The target is the molybdenum cofactor biosynthesis protein MoaE from a Thermoplasmata archaeon, possibly a single domain of it.

Target sequence: MSPVQALKELGAPGLGGIVLFVGRVRPDRTRLGRVRALTYESHRALALEEFRALEAEARERYEVGRIVIWHRIGTVPVAEPSVVIGAASAHRRAAFDATSMLIERLKSDVPLWKSERVRPGRPLRRRPSRGPARSAG

Starting nanobody binder, numbered sequentially along the chain: QVQLAESGGGLVQPGGSLRLSCSASGGIDGIGFMGWYRQAPGKQRELVASIRVRTPGRTNYADSVKGRFTISRDNVEKRVYLEMNNLKPEDTAVYYCNAVKGMTQYWGQGTQVTVSS

Predicted complex (target, then binder):
Amino acid sequence: MSPVQALKELGAPGLGGIVLFVGRVRPDRTRLGRVRALTYESHRALALEEFRALEAEARERYEVGRIVIWHRIGTVPVAEPSVVIGAASAHRRAAFDATSMLIERLKSDVPLWKSERVRPGRPLRRRPSRGPARSAG
Amino acid sequence: QVQLAESGGGLVQPGGSLRLSCSASGGIDGIGFMGWYRQAPGKQRELVASIRVRTPGRTNYADSVKGRFTISRDNVEKRVYLEMNNLKPEDTAVYYCNAVKGMTQYWGQGTQVTVSS
Repeated sequence: MSPVQALKELGAPGLGGIVLFVGRVRPDRTRLGRVRALTYESHRALALEEFRALEAEARERYEVGRIVIWHRIGTVPVAEPSVVIGAASAHRRAAFDATSMLIERLKSDVPLWKSERVRPGRPLRRRPSRGPARSAG
Repeated sequence: QVQLAESGGGLVQPGGSLRLSCSASGGIDGIGFMGWYRQAPGKQRELVASIRVRTPGRTNYADSVKGRFTISRDNVEKRVYLEMNNLKPEDTAVYYCNAVKGMTQYWGQGTQVTVSS
């Protein structure tokens, strides 16, 4: 999964506006420790059907020429991209609106879920003036 | 957050039918999918059926239940049903209701289905 490759796929004559969203795994703190990775699972065939339907809906609602919807499955380490969504259009407004719609609809319509992989015992950091570092909890 | 309650399990003879029901409560806005998984003794939990909440409600079935089981949902309520027909001994398992909201899975406590002569 490469944001650079997504930009190449979105490029075409007449499509002067490209919007790209890249979602990366964050090292959030939980009560069980600091997130090291996220594991994504899906009903693969149904997820692909939903991607096609979302692309078709975006093309119908907005004047977009090309769309990318890419999501990783399996374990994705912190700082790595897990999702790339983009749209290309003649003018930037359609690309922004389509990309925004796709991001929100991915969460609600695509049968995709995640679980956290944490580093046990890592304290949540707030300010250096606290006492000894404490793990989440 | 989301709380799931199953009902409808029981003991049935081979060839019989059962209807499972699951209702969701709590923070139910934003649930995108509901469905059923099952786990037989000594086996891993497996998908049985799922349905998308947003219309059109696309469905997905495990191959082992296609043509025998039907998933459906209430249009207004976050409630899902599993109609199980022509039950076989290999359908014996604990059946779990499942919901997905914001890429997080939620599980019910399970209901036992036993198919035995």

All structures and outcomes here are computed predictions, untested by experiment.

## Variant 1

Q: Binder Phe33 (CDR1) rests against target Asp109, Val110 and Pro111. Arg58 (CDR2) forms a salt bridge with target Glu50, and Gln105 (CDR3) hydrogen-bonds to target Trp113. Is predicted binding better, worse or the same with p.Phe33Ile, p.Arg58Gln and p.Gln105Glu?

A: Far worse, and the model cannot place the binder reliably. Losing an aromatic ring and a charge pair may both matter, but the effects cannot be separated.

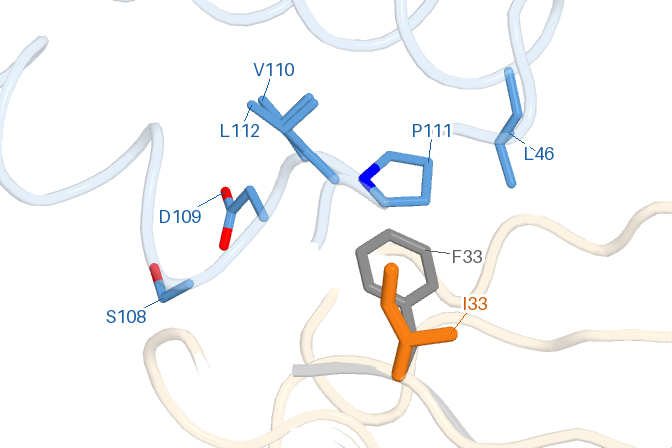
Substitution p.Phe33Ile, overlaid on the earlier pose near target Asp109, Val110 and Pro111, with the old side chain gray, the new one orange and target residues blue. Each close-up shows one of several predicted models, with close polar atoms joined by dashes; the text goes by what most predictions agree on, which may be fewer bonds.

## Variant 2

Q: Is p.Phe33Trp alone, enlarging the ring beside target Asp109, Val110 and Pro111, likely to gain or lose affinity?

A: It is predicted to gain, and becomes the baseline. Trp33 keeps target Asp109 and Pro111, reaches Leu46 and Glu50, and hydrogen-bonds to the Asp109 backbone. The larger indole, with its hydrogen-bond donor, probably bridges the target's helix and loop better.

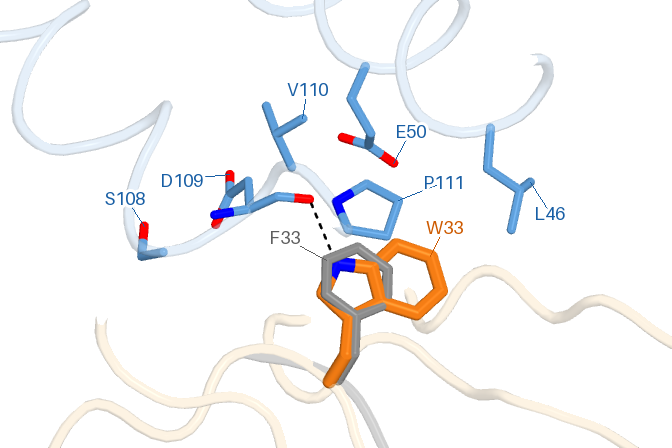
Substitution p.Phe33Trp among target Leu46, Glu50, Asp109 and Pro111.

## Variant 3

Q: Binder Gly32 (CDR1) grazes target Ser108, and Arg54 (CDR2) pairs with target Asp109 near Arg105. Met103 (CDR3) lies against target Leu106, Lys107 and Leu112 through Lys114. Which way does predicted binding move with p.Gly32Tyr, p.Arg54Glu and p.Met103Trp?

A: Sharply downward, with no dependable binding geometry. Glu54 could repel target Asp109, and the added rings could crowd the interface.

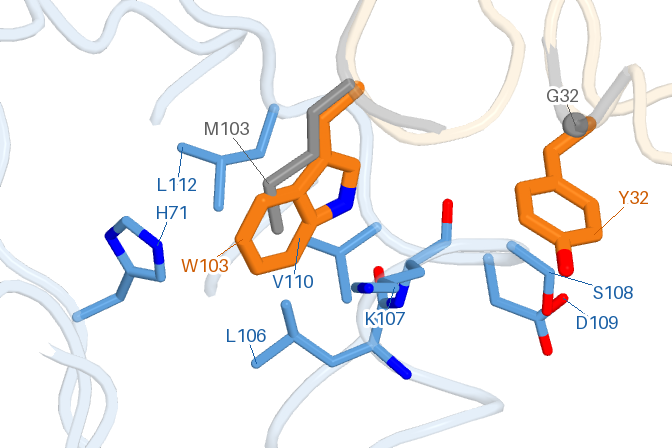
Substitutions p.Met103Trp and p.Gly32Tyr, overlaid on the earlier pose near target Leu106, Lys107, Ser108 and Leu112.

## Variant 4

Q: Binder Ser50 (CDR2) brushes target His43 and Leu46, while Arg54 pairs with target Asp109. How does predicted binding with p.Ser50Lys and p.Arg54Ile compare with the baseline?

A: It is far worse, and the binder's placement is uncertain. A long, charged lysine may fit poorly beside target Leu46, and isoleucine cannot form a salt bridge.

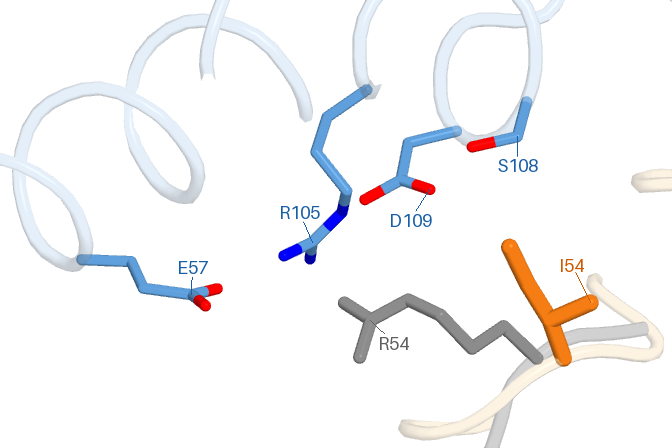
Substitution p.Arg54Ile near target Arg105 and Asp109.

## Variant 5

Q: Binder Arg52 (CDR2) forms a salt bridge with target Glu50, and Arg58 with both Glu49 and Glu50. Should p.Arg52Asn with p.Arg58Ser gain or lose affinity?

A: A large loss is predicted, and no convincing complex emerges. Both replacements are short and neutral, which probably leaves the target's acidic helix without charge partners.

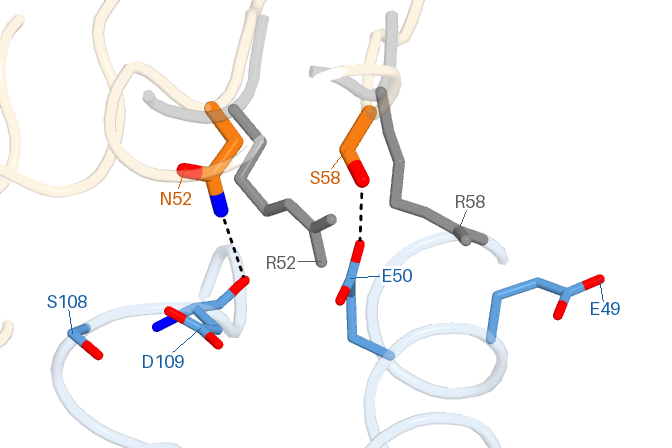
Substitutions p.Arg58Ser and p.Arg52Asn near target Glu49 and Glu50.

## Variant 6

Q: Binder Gly32 only skims target Ser108. In which direction does p.Gly32Tyr alone move predicted binding?

A: Downward. Yet Tyr32 meets target Lys107 and Ser108 and hydrogen-bonds to the Lys107 and Leu112 backbones, while binder Met103 reaches target Tyr40. These contacts do not explain the drop; perhaps CDR1 needs glycine's flexibility.

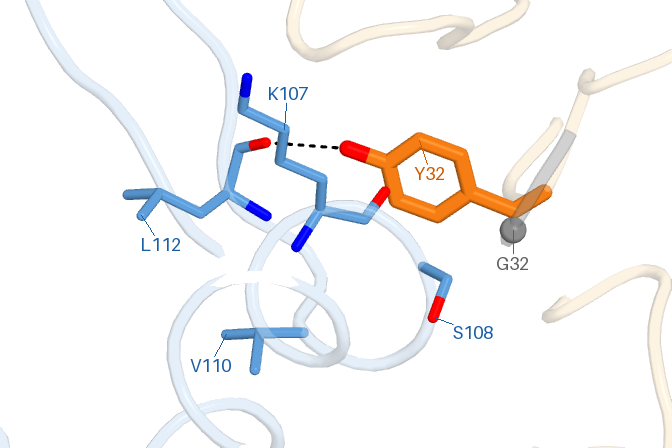
Substitution p.Gly32Tyr beside target Lys107, Ser108 and Leu112.

## Variant 7

Q: Binder Ser50 lightly touches target His43 and Leu46, Arg54 pairs with target Asp109, and Gly102 (CDR3) grazes target Lys107 and Lys114. Are p.Ser50Gln, p.Arg54Trp and p.Gly102Val together better or worse for predicted binding?

A: Far worse. Val102 settles against target Lys107, but Gln50 makes only glancing contacts and Trp54 makes no lasting one. The missing salt bridge may contribute, though no substitution is isolated.

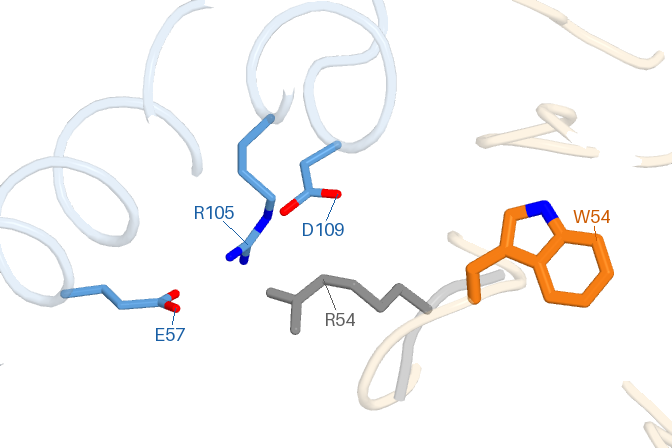
Substitution p.Arg54Trp near target Arg105 and Asp109.

## Variant 8

Q: Binder Arg52 and Arg58 engage the target's Glu49–Glu50 patch, and Gln105 hydrogen-bonds to target Trp113. Is affinity likely to rise or fall with p.Arg52Tyr, p.Arg58Val and p.Gln105Asn?

A: It is predicted to fall steeply, with no reliable placement. As in variant 5, both positive charges facing the acidic patch disappear, a plausible shared cause. The effect of the shorter Asn105 is unknown.

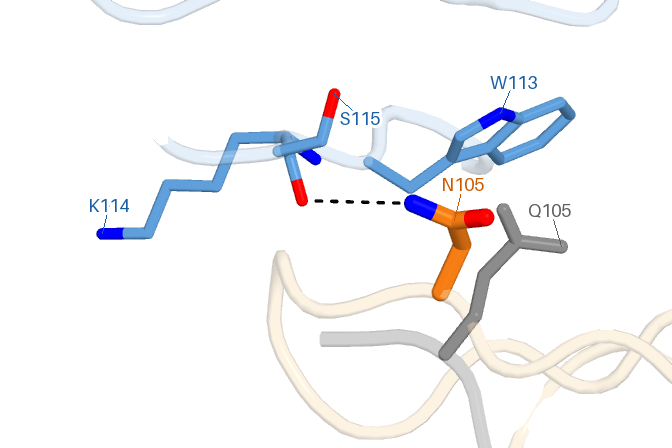
Substitution p.Gln105Asn near target Trp113 and Lys114.

## Variant 9

Q: Binder Arg52 pairs with target Glu50, and Arg54 with target Asp109. Where does predicted binding go with p.Arg52Lys and p.Arg54Tyr?

A: It stays about flat, so the baseline stands. The binder shifts, Tyr54 makes no stable contact, and Arg58 stops packing against target Glu50. Lys52, however, forms salt bridges with both target Glu50 and Asp109, perhaps covering for the charge removed at 54.

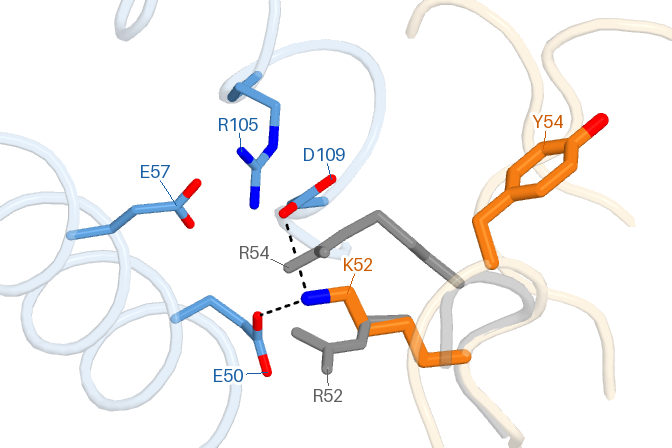
Substitutions p.Arg52Lys and p.Arg54Tyr near target Glu50, Arg105 and Asp109.

## Variant 10

Q: Binder Val53 (CDR2) has no regular target contact. Met103 lies along the target's Leu112–Lys114 strand, and Gln105 hydrogen-bonds to Trp113 there. Is predicted binding better, worse or unchanged with p.Val53Ser, p.Met103Gln and p.Gln105Ile?

A: Better, and all three carry forward. Ser53 stays clear of the target, Gln103 keeps the backbone hydrogen bond to target Lys114, and Ile105 lies against target Trp113. Binder framework residue Tyr37 now meets target His43. Nonpolar contact with the tryptophan may help, but the credit cannot be assigned.

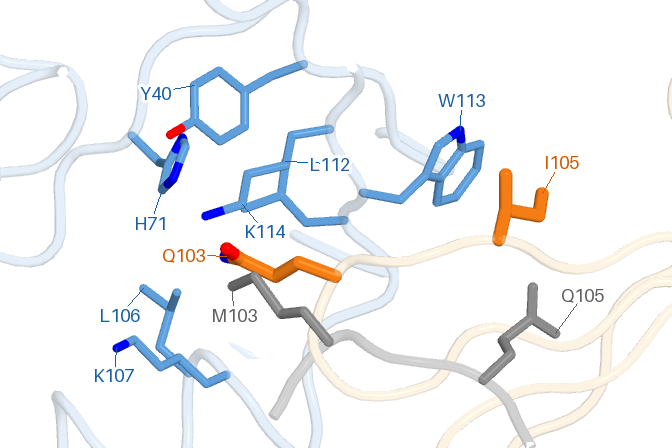
Substitutions p.Met103Gln and p.Gln105Ile along target Leu112, Trp113 and Lys114.

## Variant 11

Q: Binder Arg54 pairs with target Asp109, and Val100 (CDR3) touches target Trp113. Should p.Arg54Lys with p.Val100Ile gain or lose affinity?

A: A gain is predicted, and both join the baseline. Lys54 preserves the salt bridge, while Ile100 touches target Pro111 as well as Trp113. Its extra carbon plausibly fills nonpolar space, although lysine may contribute too.

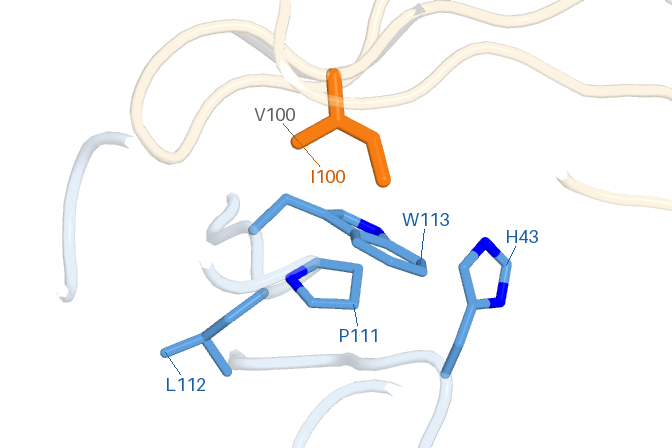
Substitution p.Val100Ile beside target Pro111 and Trp113.

## Variant 12

Q: Binder Gly30 (CDR1) makes no lasting target contact, Gln103 touches target Lys107 and Lys114, and Ile105 meets target Trp113. Which way do p.Gly30Arg, p.Gln103Met and p.Ile105Arg move predicted binding?

A: Downward. Arg30 finds no partner, Met103 adds target Leu106 and Leu112, and Arg105 still touches target Trp113. Binder Tyr37 and Ser50 both lose their hold on target His43, which may outweigh the added packing.

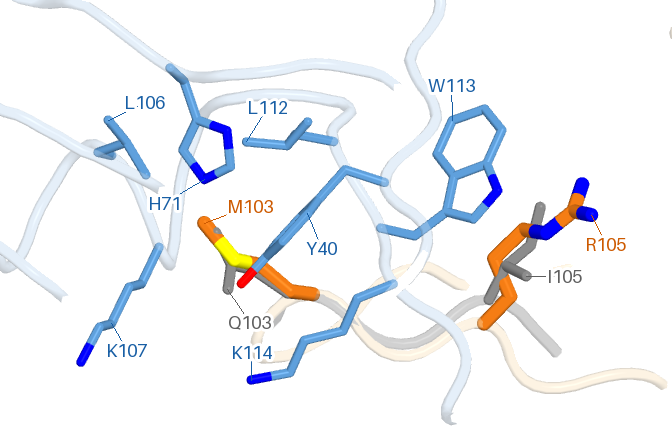
Substitutions p.Gln103Met and p.Ile105Arg near target Leu106, Leu112, Trp113 and Lys114.

## Variant 13

Q: In the baseline, binder Ser50 hydrogen-bonds to target His43, and Gly102 brushes target Lys107. Is predicted binding better, worse or the same with p.Ser50Pro and p.Gly102Leu?

A: Better, and both are kept. Pro50 nestles against target His43 and Leu46, and Leu102 against Lys107, although binder Lys54 loses its salt bridge to target Asp109. Compact, nonpolar proline may suit a site where the longer lysine and glutamine accompanied predicted losses.

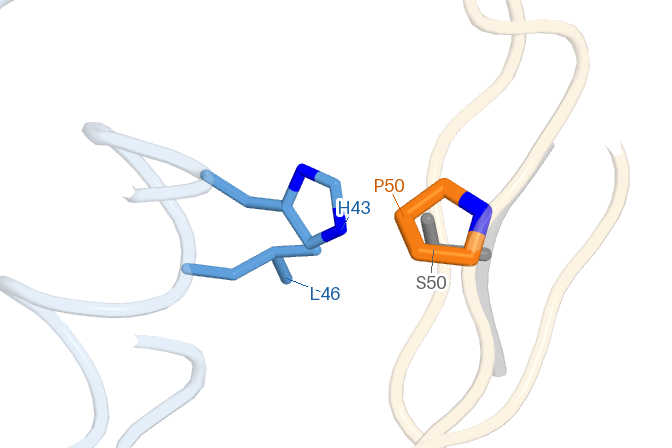
Substitution p.Ser50Pro beside target His43 and Leu46.

## Variant 14

Q: Binder Trp33 touches target Leu46, Glu50 and Pro111 and hydrogen-bonds to the Asp109 backbone. Thr59 (CDR2) grazes target Leu46. Are p.Trp33Met and p.Thr59Trp likely to raise or lower affinity?

A: They are predicted to lower it greatly. Met33 keeps similar neighbours, Trp59 has no stable contact, and the binder shifts. CDR3 gains hydrogen bonds to target Lys107 and His71, but binder Tyr37 and Pro50 leave target His43, and Ile100 leaves target Trp113. The rigid indole may have held these contacts in register.

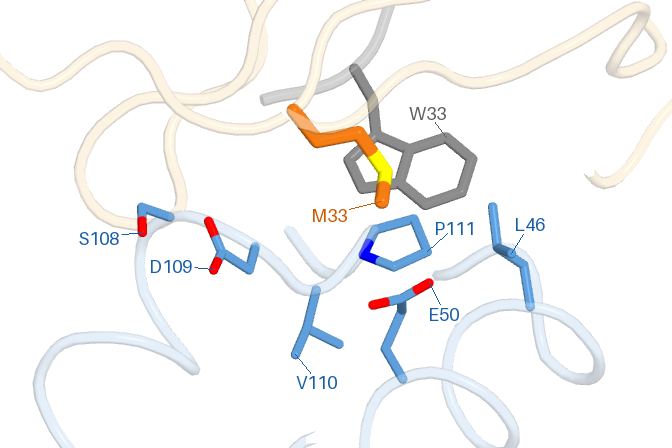
Substitution p.Trp33Met among target Leu46, Glu50, Asp109 and Pro111.

## Variant 15

Q: Binder Leu102 leans on target Lys107. In which direction does predicted binding move with p.Leu102Gln?

A: Neither; it stays about level, and Leu102 remains. Gln102 makes the same contact, suggesting that this position does not require a hydrophobic side chain.

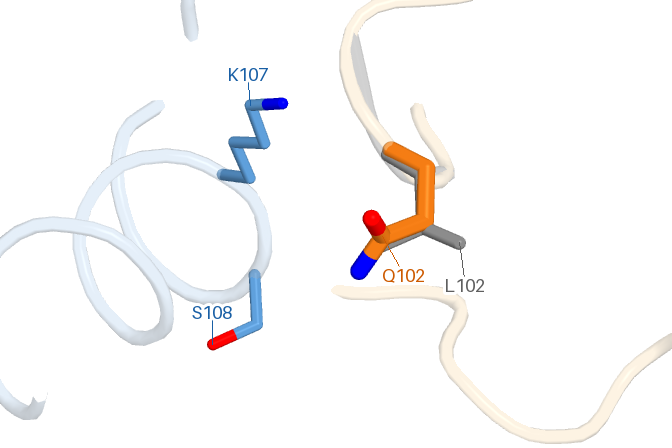
Substitution p.Leu102Gln beside target Lys107 and Ser108.

## Variant 16

Q: Binder Gly57 (CDR2) has no consistent target contact, and Ile105 rests on target Trp113. How does predicted binding with p.Gly57Ile and p.Ile105Gln compare with the baseline?

A: It is about the same, and neither is kept. Ile57 finds no partner, and Gln105 still touches target Trp113. Binder Lys54 regains target Asp109, while Tyr37 and Asn60 lose target His43 and Leu46, respectively. These changes may cancel, and isoleucine at 105 appears dispensable.

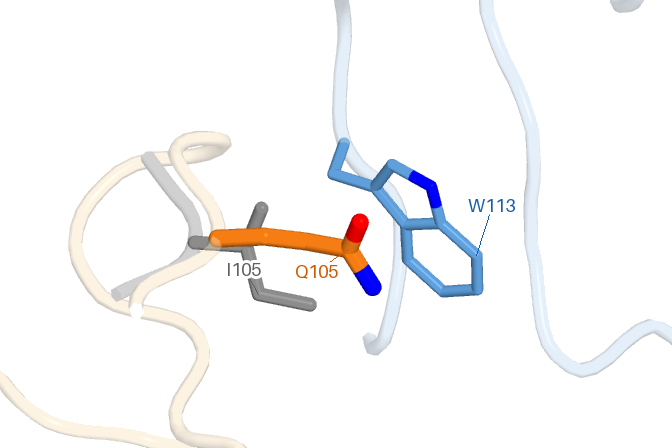
Substitution p.Ile105Gln beside target Trp113.

## Variant 17

Q: Binder Arg52 now forms salt bridges with target Glu50 and Asp109, close to the like-charged target Arg105. Should p.Arg52Phe gain or lose affinity?

A: A large loss is predicted. Phe52 still touches target Glu50 but cannot pair with either acid. This lone substitution, together with the tolerated lysine in variant 9, suggests that positive charge is what matters here.

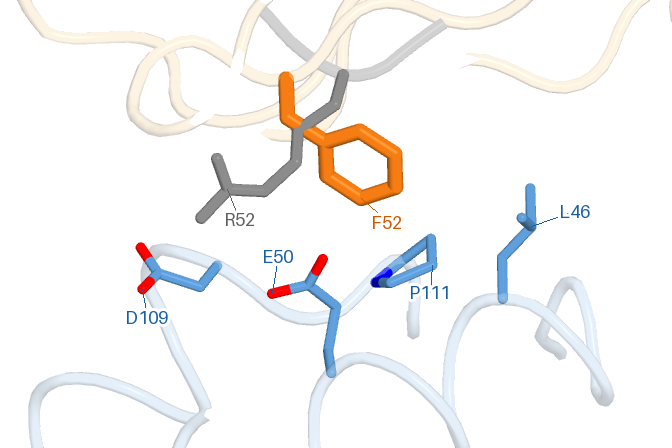
Substitution p.Arg52Phe near target Glu50 and Asp109.

## What the predictions favor

The best design overall is variant 13, with a confidently modelled interface and predicted binding far better than the start. It carries p.Phe33Trp, p.Ser50Pro, p.Val53Ser, p.Arg54Lys, p.Val100Ile, p.Gly102Leu, p.Met103Gln and p.Gln105Ile.

Final sequence: QVQLAESGGGLVQPGGSLRLSCSASGGIDGIGWMGWYRQAPGKQRELVAPIRSKTPGRTNYADSVKGRFTISRDNVEKRVYLEMNNLKPEDTAVYYCNAIKLQTIYWGQGTQVTVSS

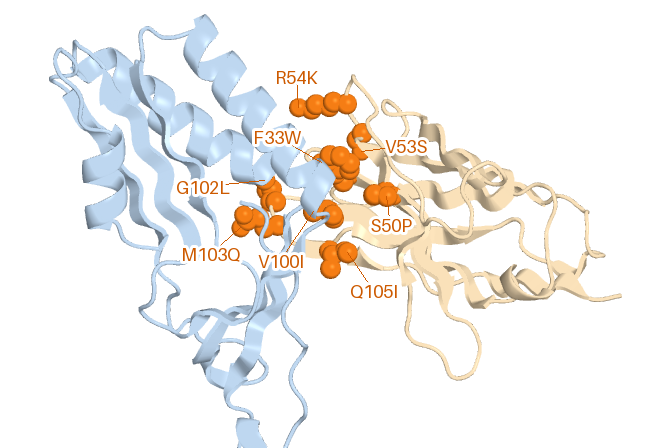
The whole final complex, with the target pale blue, the binder pale orange and side chains that differ from the start as orange spheres.

The predictions favor positive charge facing target Glu49, Glu50 and Asp109. Binder position 52 takes arginine or probably lysine, and Arg58 looks worth keeping, although it is never changed alone. The salt bridge from position 54 appears less essential.

They also favor tryptophan at binder 33, spanning target Leu46 and Pro111, and compact proline at 50, which joins framework Tyr37, Leu47 and Asn60 around target His43 and Leu46.

In CDR3, isoleucine at 100 appears to suit target Pro111 and Trp113, while the backbone at 103 hydrogen-bonds to target Lys114. Leucine or glutamine serves at 102 against target Lys107, and isoleucine or glutamine at 105 against target Trp113.

The predictions argue against neutral residues at binder 52 and tyrosine at 32. Less certainly, since they come only in combinations, they disfavor nonaromatic residues at 33, long side chains at 50, and changes that gain contacts elsewhere while loosening the hold on target His43.